# Nanobody mutations at the interface with ThiS

The target was the bacterial thiamine biosynthesis protein ThiS: MAHITLNGESYECSASTIEELVAEVGASAKAIALAQNTQVVHAKNWAQTPIKENDEIEILQFVGGG

The starting binder was a nanobody (VHH): EVQLVESGGGLVKPGGSLRLSCAASGFTFSASALAWFRQAPGKEREFVSAIFRLGRLYYVDSVKGRFTISRDNAKNSLYLQMNSLRAEDTAVYYCAAAEPIKSPSDLETYWGQGTLVTVSS

Folding the sequences together gives this model.
């Protein structure tokens, strides 16, 4: 497990990659944008991007549409 | 009641400029992440640009250098300045906000109704 900051709050992360984290927190989201340590990580790279101890991750999740 | 109301769309020739506005109410605008999306006829809605809650800006590659996203917390308004418009920018543009409630997985998403931008000769 890694201890990270997710959207400004402490988070104990069992996911190993960004793809796994997104699946855990954003499964129903219509569109997701993500930054890891101030770098935007595009969806095509999520599966190959590991999560490390003390990462600062920000996830924008937009679900539905009304 | 939450509202996001887009305005500023219209018909413009290629190379022209438009400024979209989104007036927000009913939620904590200053604490929210904000975004513009667009949907062209026959296509899926796609990201255009976003402001992360911590201020990081995001632009899709096709609009970098041409579009500028900004916010004015005093007016509860989000803007998209669109320059050097091209025919492929023709779409309905939607304002969106994501308000955190208590946790990373506890987000509330709000959408506007859209404003049409047509770029044509």
């Amino acid at each position: 497990m890694a201890h990270i900051t997710l959207n400004g709050e402490s988070y104990e992360c069992s996911a190993s990659t960004i793809e796994e984290l997104v699946a855990e927190v954003g499964a129903s989201a219509k569109a997701i944008a993500l930054a890891q340590n101030t770098q935007v990580v595009h969806a095509k790279n999520w599966a190959q991007t590991p999560i490390k101890e003390n990462d600062e991750i920000e996830i924008l999740q937009f679900v539905g549409g009304g | 009641e939450v509202q996001l109301v887009e305005s500023g769309g219209g018909l413009v020739k290629p190379g022209g400029s438009l400024r979209l506005s989104c007036a927000a109410s009913g939620f904590t605008f200053s604490a929210s992440a904000l975004a513009w999306f667009r949907q062209a006829p026959g296509k899926e809605r796609e990201f255009v640009s976003a402001i992360f809650r911590l201020g990081r800006l995001y632009y899709v590659d096709s609009v970098k250098g041409r579009f500028t996203i900004s916010r004015d917390n005093a007016k509860n308004s989000l803007y998209l300045q669109m320059n050097s418009l091209r025919a492929e920018d023709t779409a309905v543009y939607y304002c969106a906000a994501a308000e955190p409630i208590k946790s990373p997985s506890d987000l509330e998403t709000y959408w506007g109704q859209g404003t049409l931008v047509t770029v044509s000769s």

Residues are numbered sequentially along each chain, without an antibody numbering scheme, and belong to the binder unless assigned to the target.

In the starting complex, CDR2 lay against the target strands carrying Ala33 to Ala35, Glu58 and Leu60. Target Phe62, in the C-terminal loop, sat among the binder's Ala35, Phe37, Phe47, Ala96, Ala98, Thr109 and Trp111, while Pro104 of CDR3 reached target Leu6. All structures and outcomes described here were computed from models of the interface rather than measured. Each variant was built on the running best and compared with it.

## Ser105Met

Ser105Met, in CDR3, was predicted to bind much more tightly and became the running best. Serine had only grazed target Val25, whereas methionine packed against target Leu6, Val25 and Ile59, suggesting that its long nonpolar side chain filled a hydrophobic patch. Elsewhere, Phe52 reached target Val40, Arg53 formed a salt bridge with target Glu56, and the Pro104 backbone hydrogen-bonded to target Asn7.

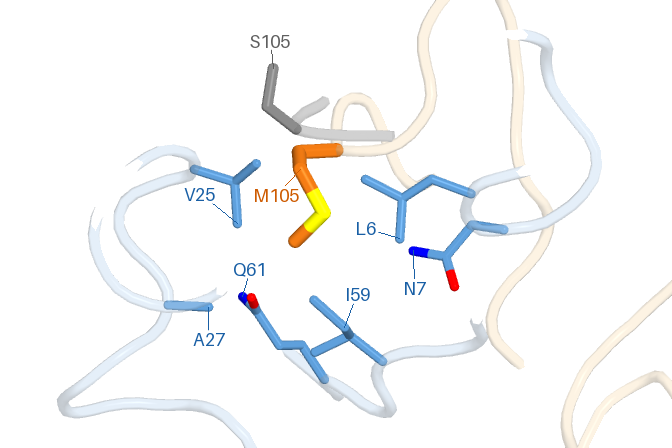
Ser105Met near target Leu6, Val25 and Ile59, with the old side chain gray, the new one orange and target residues blue. Throughout, dashed lines are the polar contacts of just the one model drawn; only those that persist from model to model count as bonds in the text.

## Ala96Phe

With Ala96Phe in CDR3, predicted binding was much weaker. Alanine had rested against target Phe62, and the variant could not be placed reliably on the target. There was probably no room for a second ring.

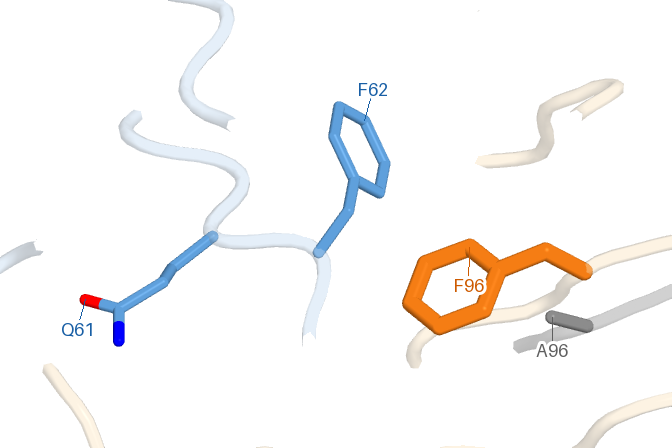
Ala96Phe beside target Gln61 and Phe62.

## Met105Gln

The CDR3 variant Met105Gln was predicted to bind much more weakly. Glutamine kept the contact with target Val25 but lost target Leu6 and Ile59, and Leu54 stopped packing against target Glu58. Since glutamine and methionine are similar in length, the patch appeared to need nonpolar character as well as reach.

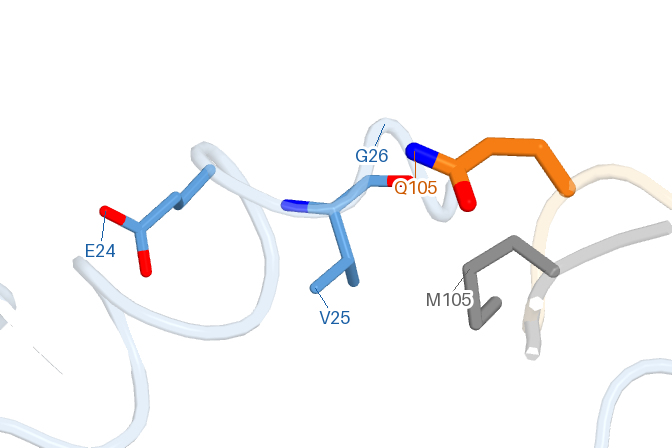
Met105Gln near target Glu24, Val25 and Gly26, with the old binder laid onto the new pose.

## Leu34Trp/Arg53Lys

Leu34Trp/Arg53Lys weakened predicted binding. In CDR1, tryptophan only brushed target Phe62, as leucine had. In CDR2, lysine retained the backbone hydrogen bond to target Glu58 but lacked arginine's salt bridge to target Glu56. That loss may have contributed, although neither mutation was tested alone.

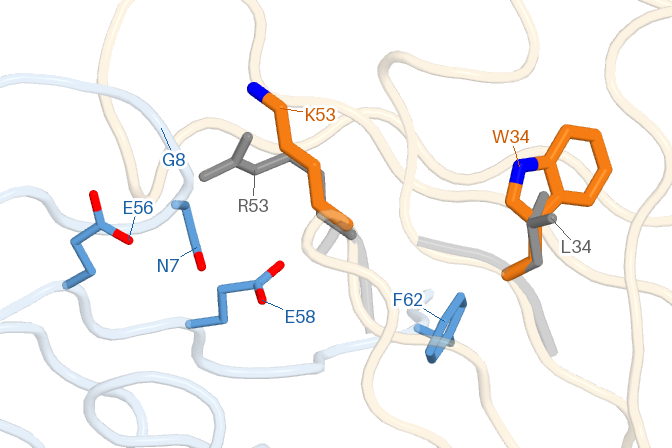
Leu34Trp/Arg53Lys with target Glu56, Glu58 and Phe62.

## Ala98Val

The Ala98Val variant, altered in CDR3, was predicted to bind much more weakly. Valine still met target Phe62, but other contacts rearranged, and the links from Phe52 to target Val40 and from Arg53 to target Glu56 disappeared. Branching close to the backbone may have disturbed the fit around the target's ring.

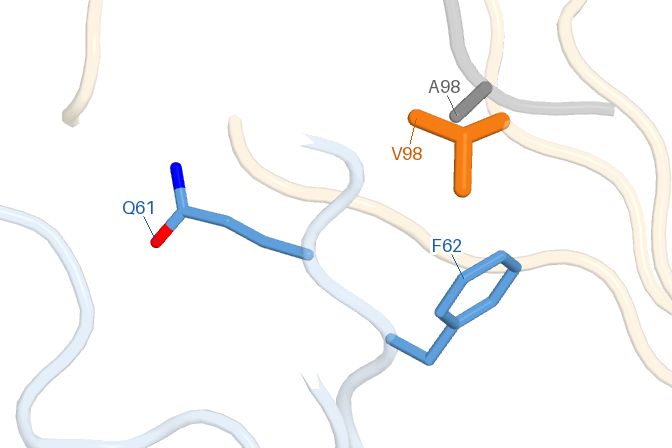
Ala98Val beside target Gln61 and Phe62.

## Ala50Tyr/Tyr58Leu

The CDR2 pair Ala50Tyr/Tyr58Leu gave much weaker predicted binding. Ala50 had scarcely reached target Leu60, whereas Tyr50 packed against target Ala33 and Phe62. Leu58 kept target Val40 but lost target Ala33. A salt bridge formed between Glu44 and target Lys30, but that of Arg53 broke, and Phe37 and Phe47 both left target Ile32. The new contacts apparently did not make up for those displaced.

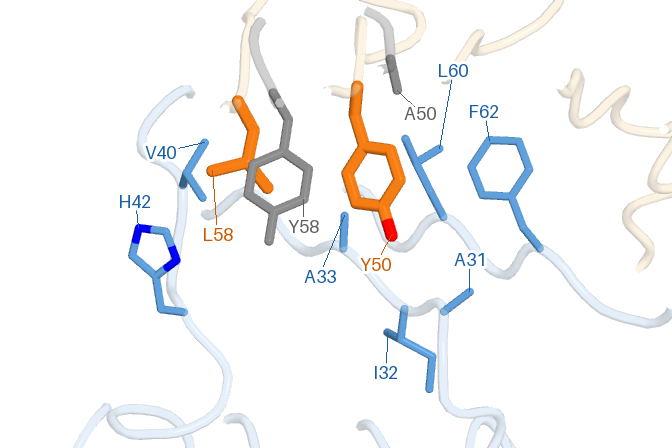
Ala50Tyr/Tyr58Leu with target Ile32, Ala33, Val40 and Phe62.

## Ala97Tyr

Ala97Tyr, in CDR3, was predicted to bind more weakly. Alanine had made marginal contact with target Phe62, and tyrosine found no stable partner. The effect was probably indirect: although Leu107 gained target Gln61, other binder residues lost contacts with target Leu6, Ile32 and Val40.

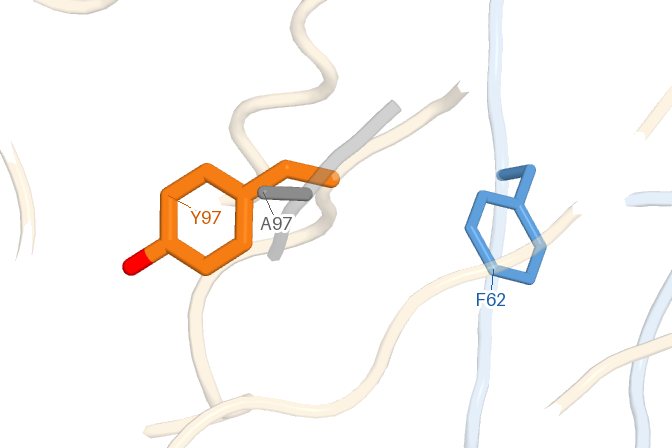
Ala97Tyr near target Phe62.

## Ala33Asp/Ala96Asp

Predicted binding fell sharply with Ala33Asp/Ala96Asp, and no dependable binding orientation emerged. Ala33 of CDR1 had skimmed target Leu60 and Phe62, while Ala96 had packed against the latter. Burying carboxylates against these nonpolar groups was probably costly, though the two effects could not be separated.

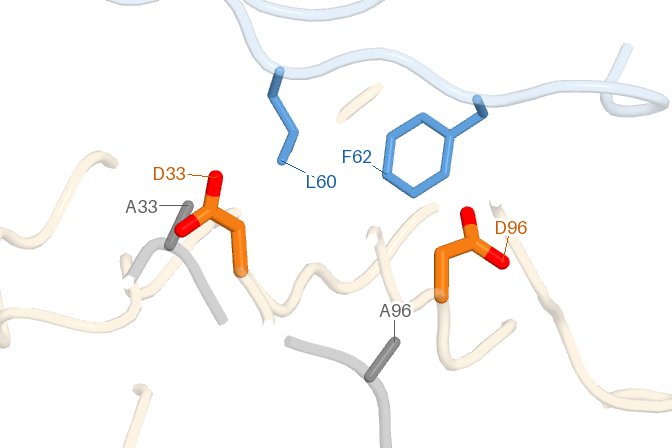
Ala33Asp/Ala96Asp with target Leu60 and Phe62.

## Ala33Trp/Tyr58Ile

Ala33Trp/Tyr58Ile was predicted to bind much more weakly. Tryptophan reached further than alanine, packing against target Asn7, Leu60 and Phe62 and hydrogen-bonding to target Glu58. However, Ile58 lost tyrosine's contact with target Ala33, Phe52 left target Val40, and the Arg53 salt bridge broke. Either mutation, or both, could have been responsible.

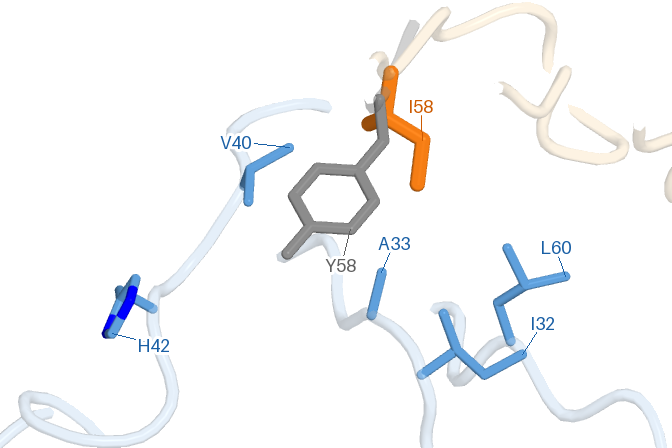
Tyr58Ile near target Ala33, Val40 and His42.

## Lys102Gly

Lys102Gly left predicted binding essentially unchanged and was not carried forward. This CDR3 lysine had no persistent target contact, and glycine only approached target Glu9, so the side chain seemed to contribute little.

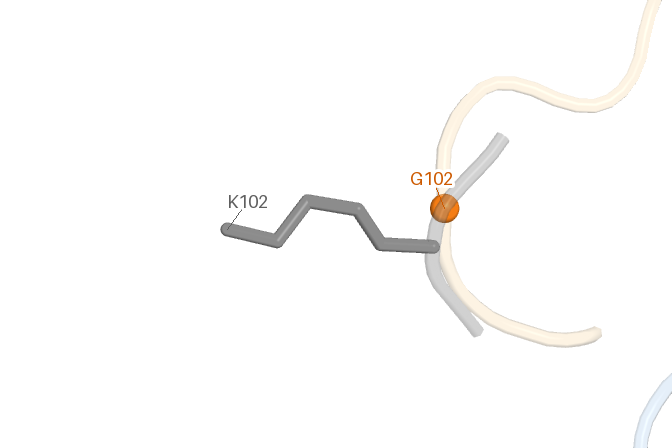
Lys102Gly, with no target residue close enough to be drawn.

## Ala97Met/Ile101Leu

The CDR3 variant Ala97Met/Ile101Leu was predicted to bind much more weakly. Position 97 still only grazed target Phe62, and position 101 still had no steady partner. Elsewhere some packing was gained, while Phe37 lost target Ile32 and Leu54 no longer packed against target Glu58. These contacts did not explain so large an effect.

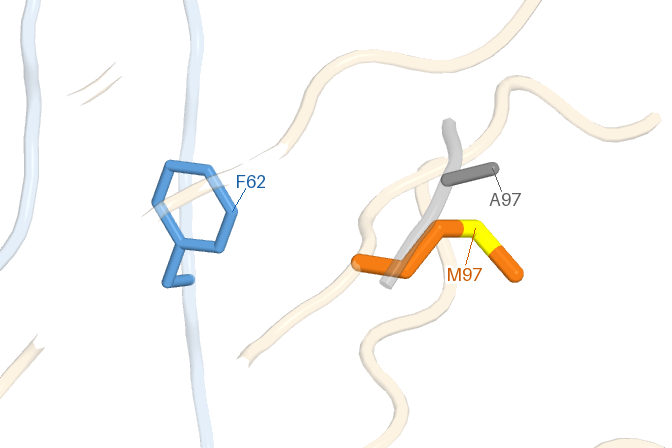
Ala97Met near target Phe62.

## Phe52Asn

Phe52Asn, in CDR2, greatly weakened predicted binding. Phenylalanine had covered target Ala33, Leu34, Ala35, Val40, Glu58 and Leu60, whereas asparagine offered only a hydrogen bond to target Glu58. This polar link was apparently a poor substitute for broad packing across the strands.

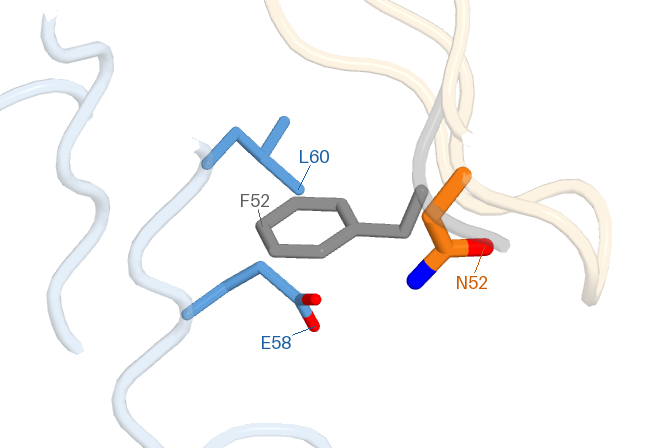
Phe52Asn with target Glu58 and Leu60, with the old binder laid onto the new pose.

## Phe52Ser

With Phe52Ser, the nanobody was predicted to bind much more weakly. Serine hydrogen-bonded to target Glu58 and touched target Leu60, but lost target Ala33 to Ala35 and Val40, and the binder shifted. The ring had probably helped to set its orientation.

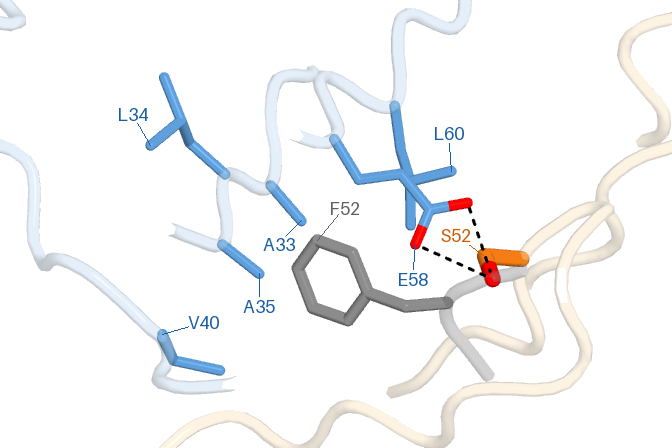
Phe52Ser with target Ala33 to Ala35, Glu58 and Leu60.

## Arg56Thr

Arg56Thr, in CDR2, was predicted to bind more tightly and joined Met105 in the running best. Both residues hydrogen-bonded to the backbone of target Thr38, but threonine also packed against that residue, whereas arginine had leaned on target Val40. Phe52 lost its own contact with target Val40. The shorter side chain may have kept the bond while giving up less conformational freedom.

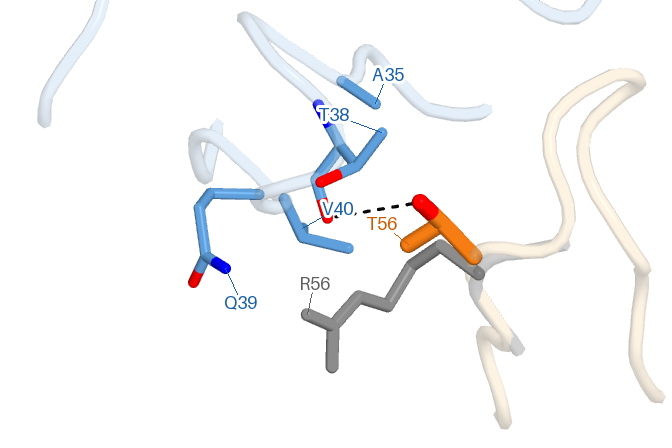
Arg56Thr beside target Thr38, Gln39 and Val40.

## Ala98Glu

Ala98Glu tightened predicted binding and was carried forward. Glutamate preserved alanine's contact with target Phe62, added packing against target Gln61, and hydrogen-bonded to the backbone of both. Unlike valine, it is unbranched near the backbone, which plausibly let it pass the ring and present its carboxylate to the loop's amide groups.

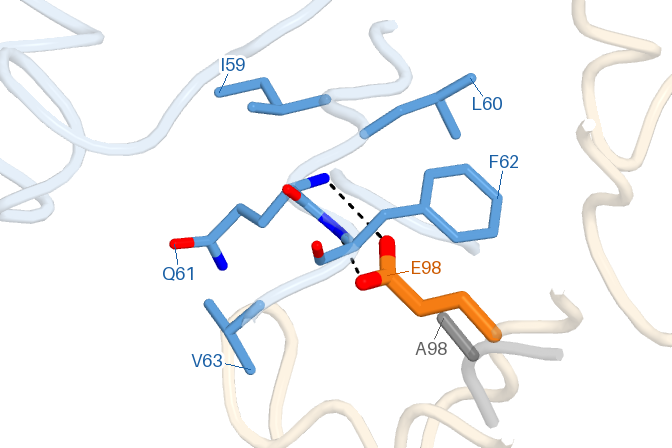
Ala98Glu alongside target Ile59 to Val63.

## Pro100Val/Ser103Gly

The CDR3 pair Pro100Val/Ser103Gly was predicted to bind more tightly and entered the running best. Valine remained marginally in touch with target Asn7, both new residues brushed target Glu9, and Ala33 settled against target Phe62. Such light contacts explained little. Added loop flexibility may have helped, but neither mutation could be credited alone.

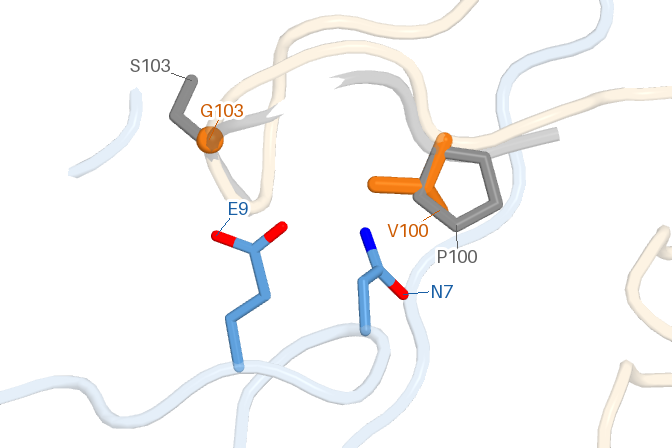
Pro100Val/Ser103Gly near target Asn7 and Glu9.

## Ala35Tyr

For Ala35Tyr, in CDR1, predicted binding was much weaker. Tyrosine met target Leu60 in place of target Phe62, which also lost its contacts with the binder's Ala33 and Ala96. Tyr58 left target His42 as well. The larger side chain probably intruded on the space for the target's ring.

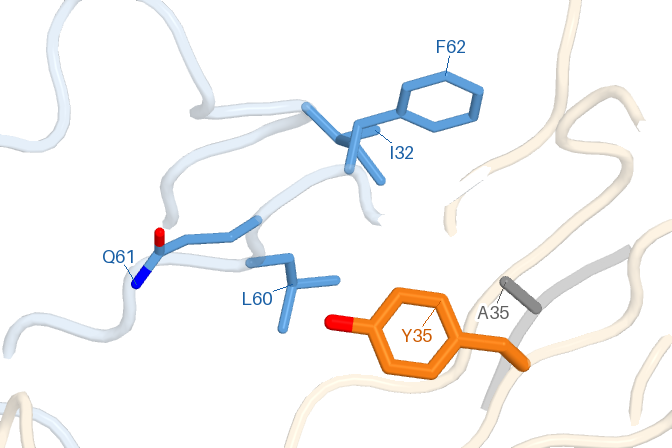
Ala35Tyr with target Ile32, Leu60 and Phe62.

## Phe52Met

Phe52Met was predicted to bind much more weakly. Methionine retained target Ala33 to Ala35 and Leu60 but lost target Glu58, while Leu54 left target Thr38 and Met105 left target Ile59. Together with the asparagine and serine variants, this suggested that the ring's flat shape mattered in addition to its hydrophobicity.

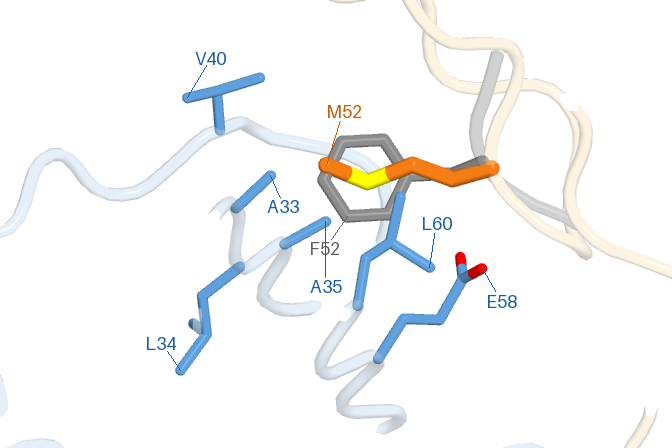
Phe52Met with target Ala33 to Ala35, Glu58 and Leu60.

## What the predictions favored

The best design overall carried Arg56Thr/Ala98Glu/Pro100Val/Ser103Gly/Ser105Met and was predicted to bind much more tightly than the start, with a confidently modelled interface.

Its sequence was: EVQLVESGGGLVKPGGSLRLSCAASGFTFSASALAWFRQAPGKEREFVSAIFRLGTLYYVDSVKGRFTISRDNAKNSLYLQMNSLRAEDTAVYYCAAEEVIKGPMDLETYWGQGTLVTVSS

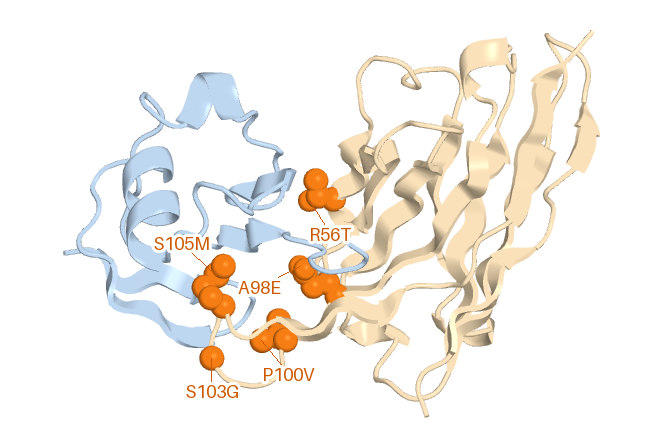
The final complex, with the target pale blue, the binder pale orange and side chains differing from the start as orange spheres.

The predictions favored a binder that enclosed target Phe62, with alanines at 35 and 96 leaving room and Phe37, Thr109 and Trp111 packing around it. They also favored phenylalanine at 52 across the target's strands and a long nonpolar methionine at 105 against target Leu6, Val25 and Ile59. Polar side chains did best where they both packed and bonded to the target's backbone, as Thr56 and Glu98 did. Support for Ala33, Arg53, Tyr58, Val100 and Gly103 came only from paired mutations and was less certain.

The models disfavored bulky residues at 35, 96 and 97, valine at 98, a polar amide at 105, and every tested replacement of the ring at 52. Extra contacts were no guarantee of tighter predicted binding when they came at the expense of existing packing.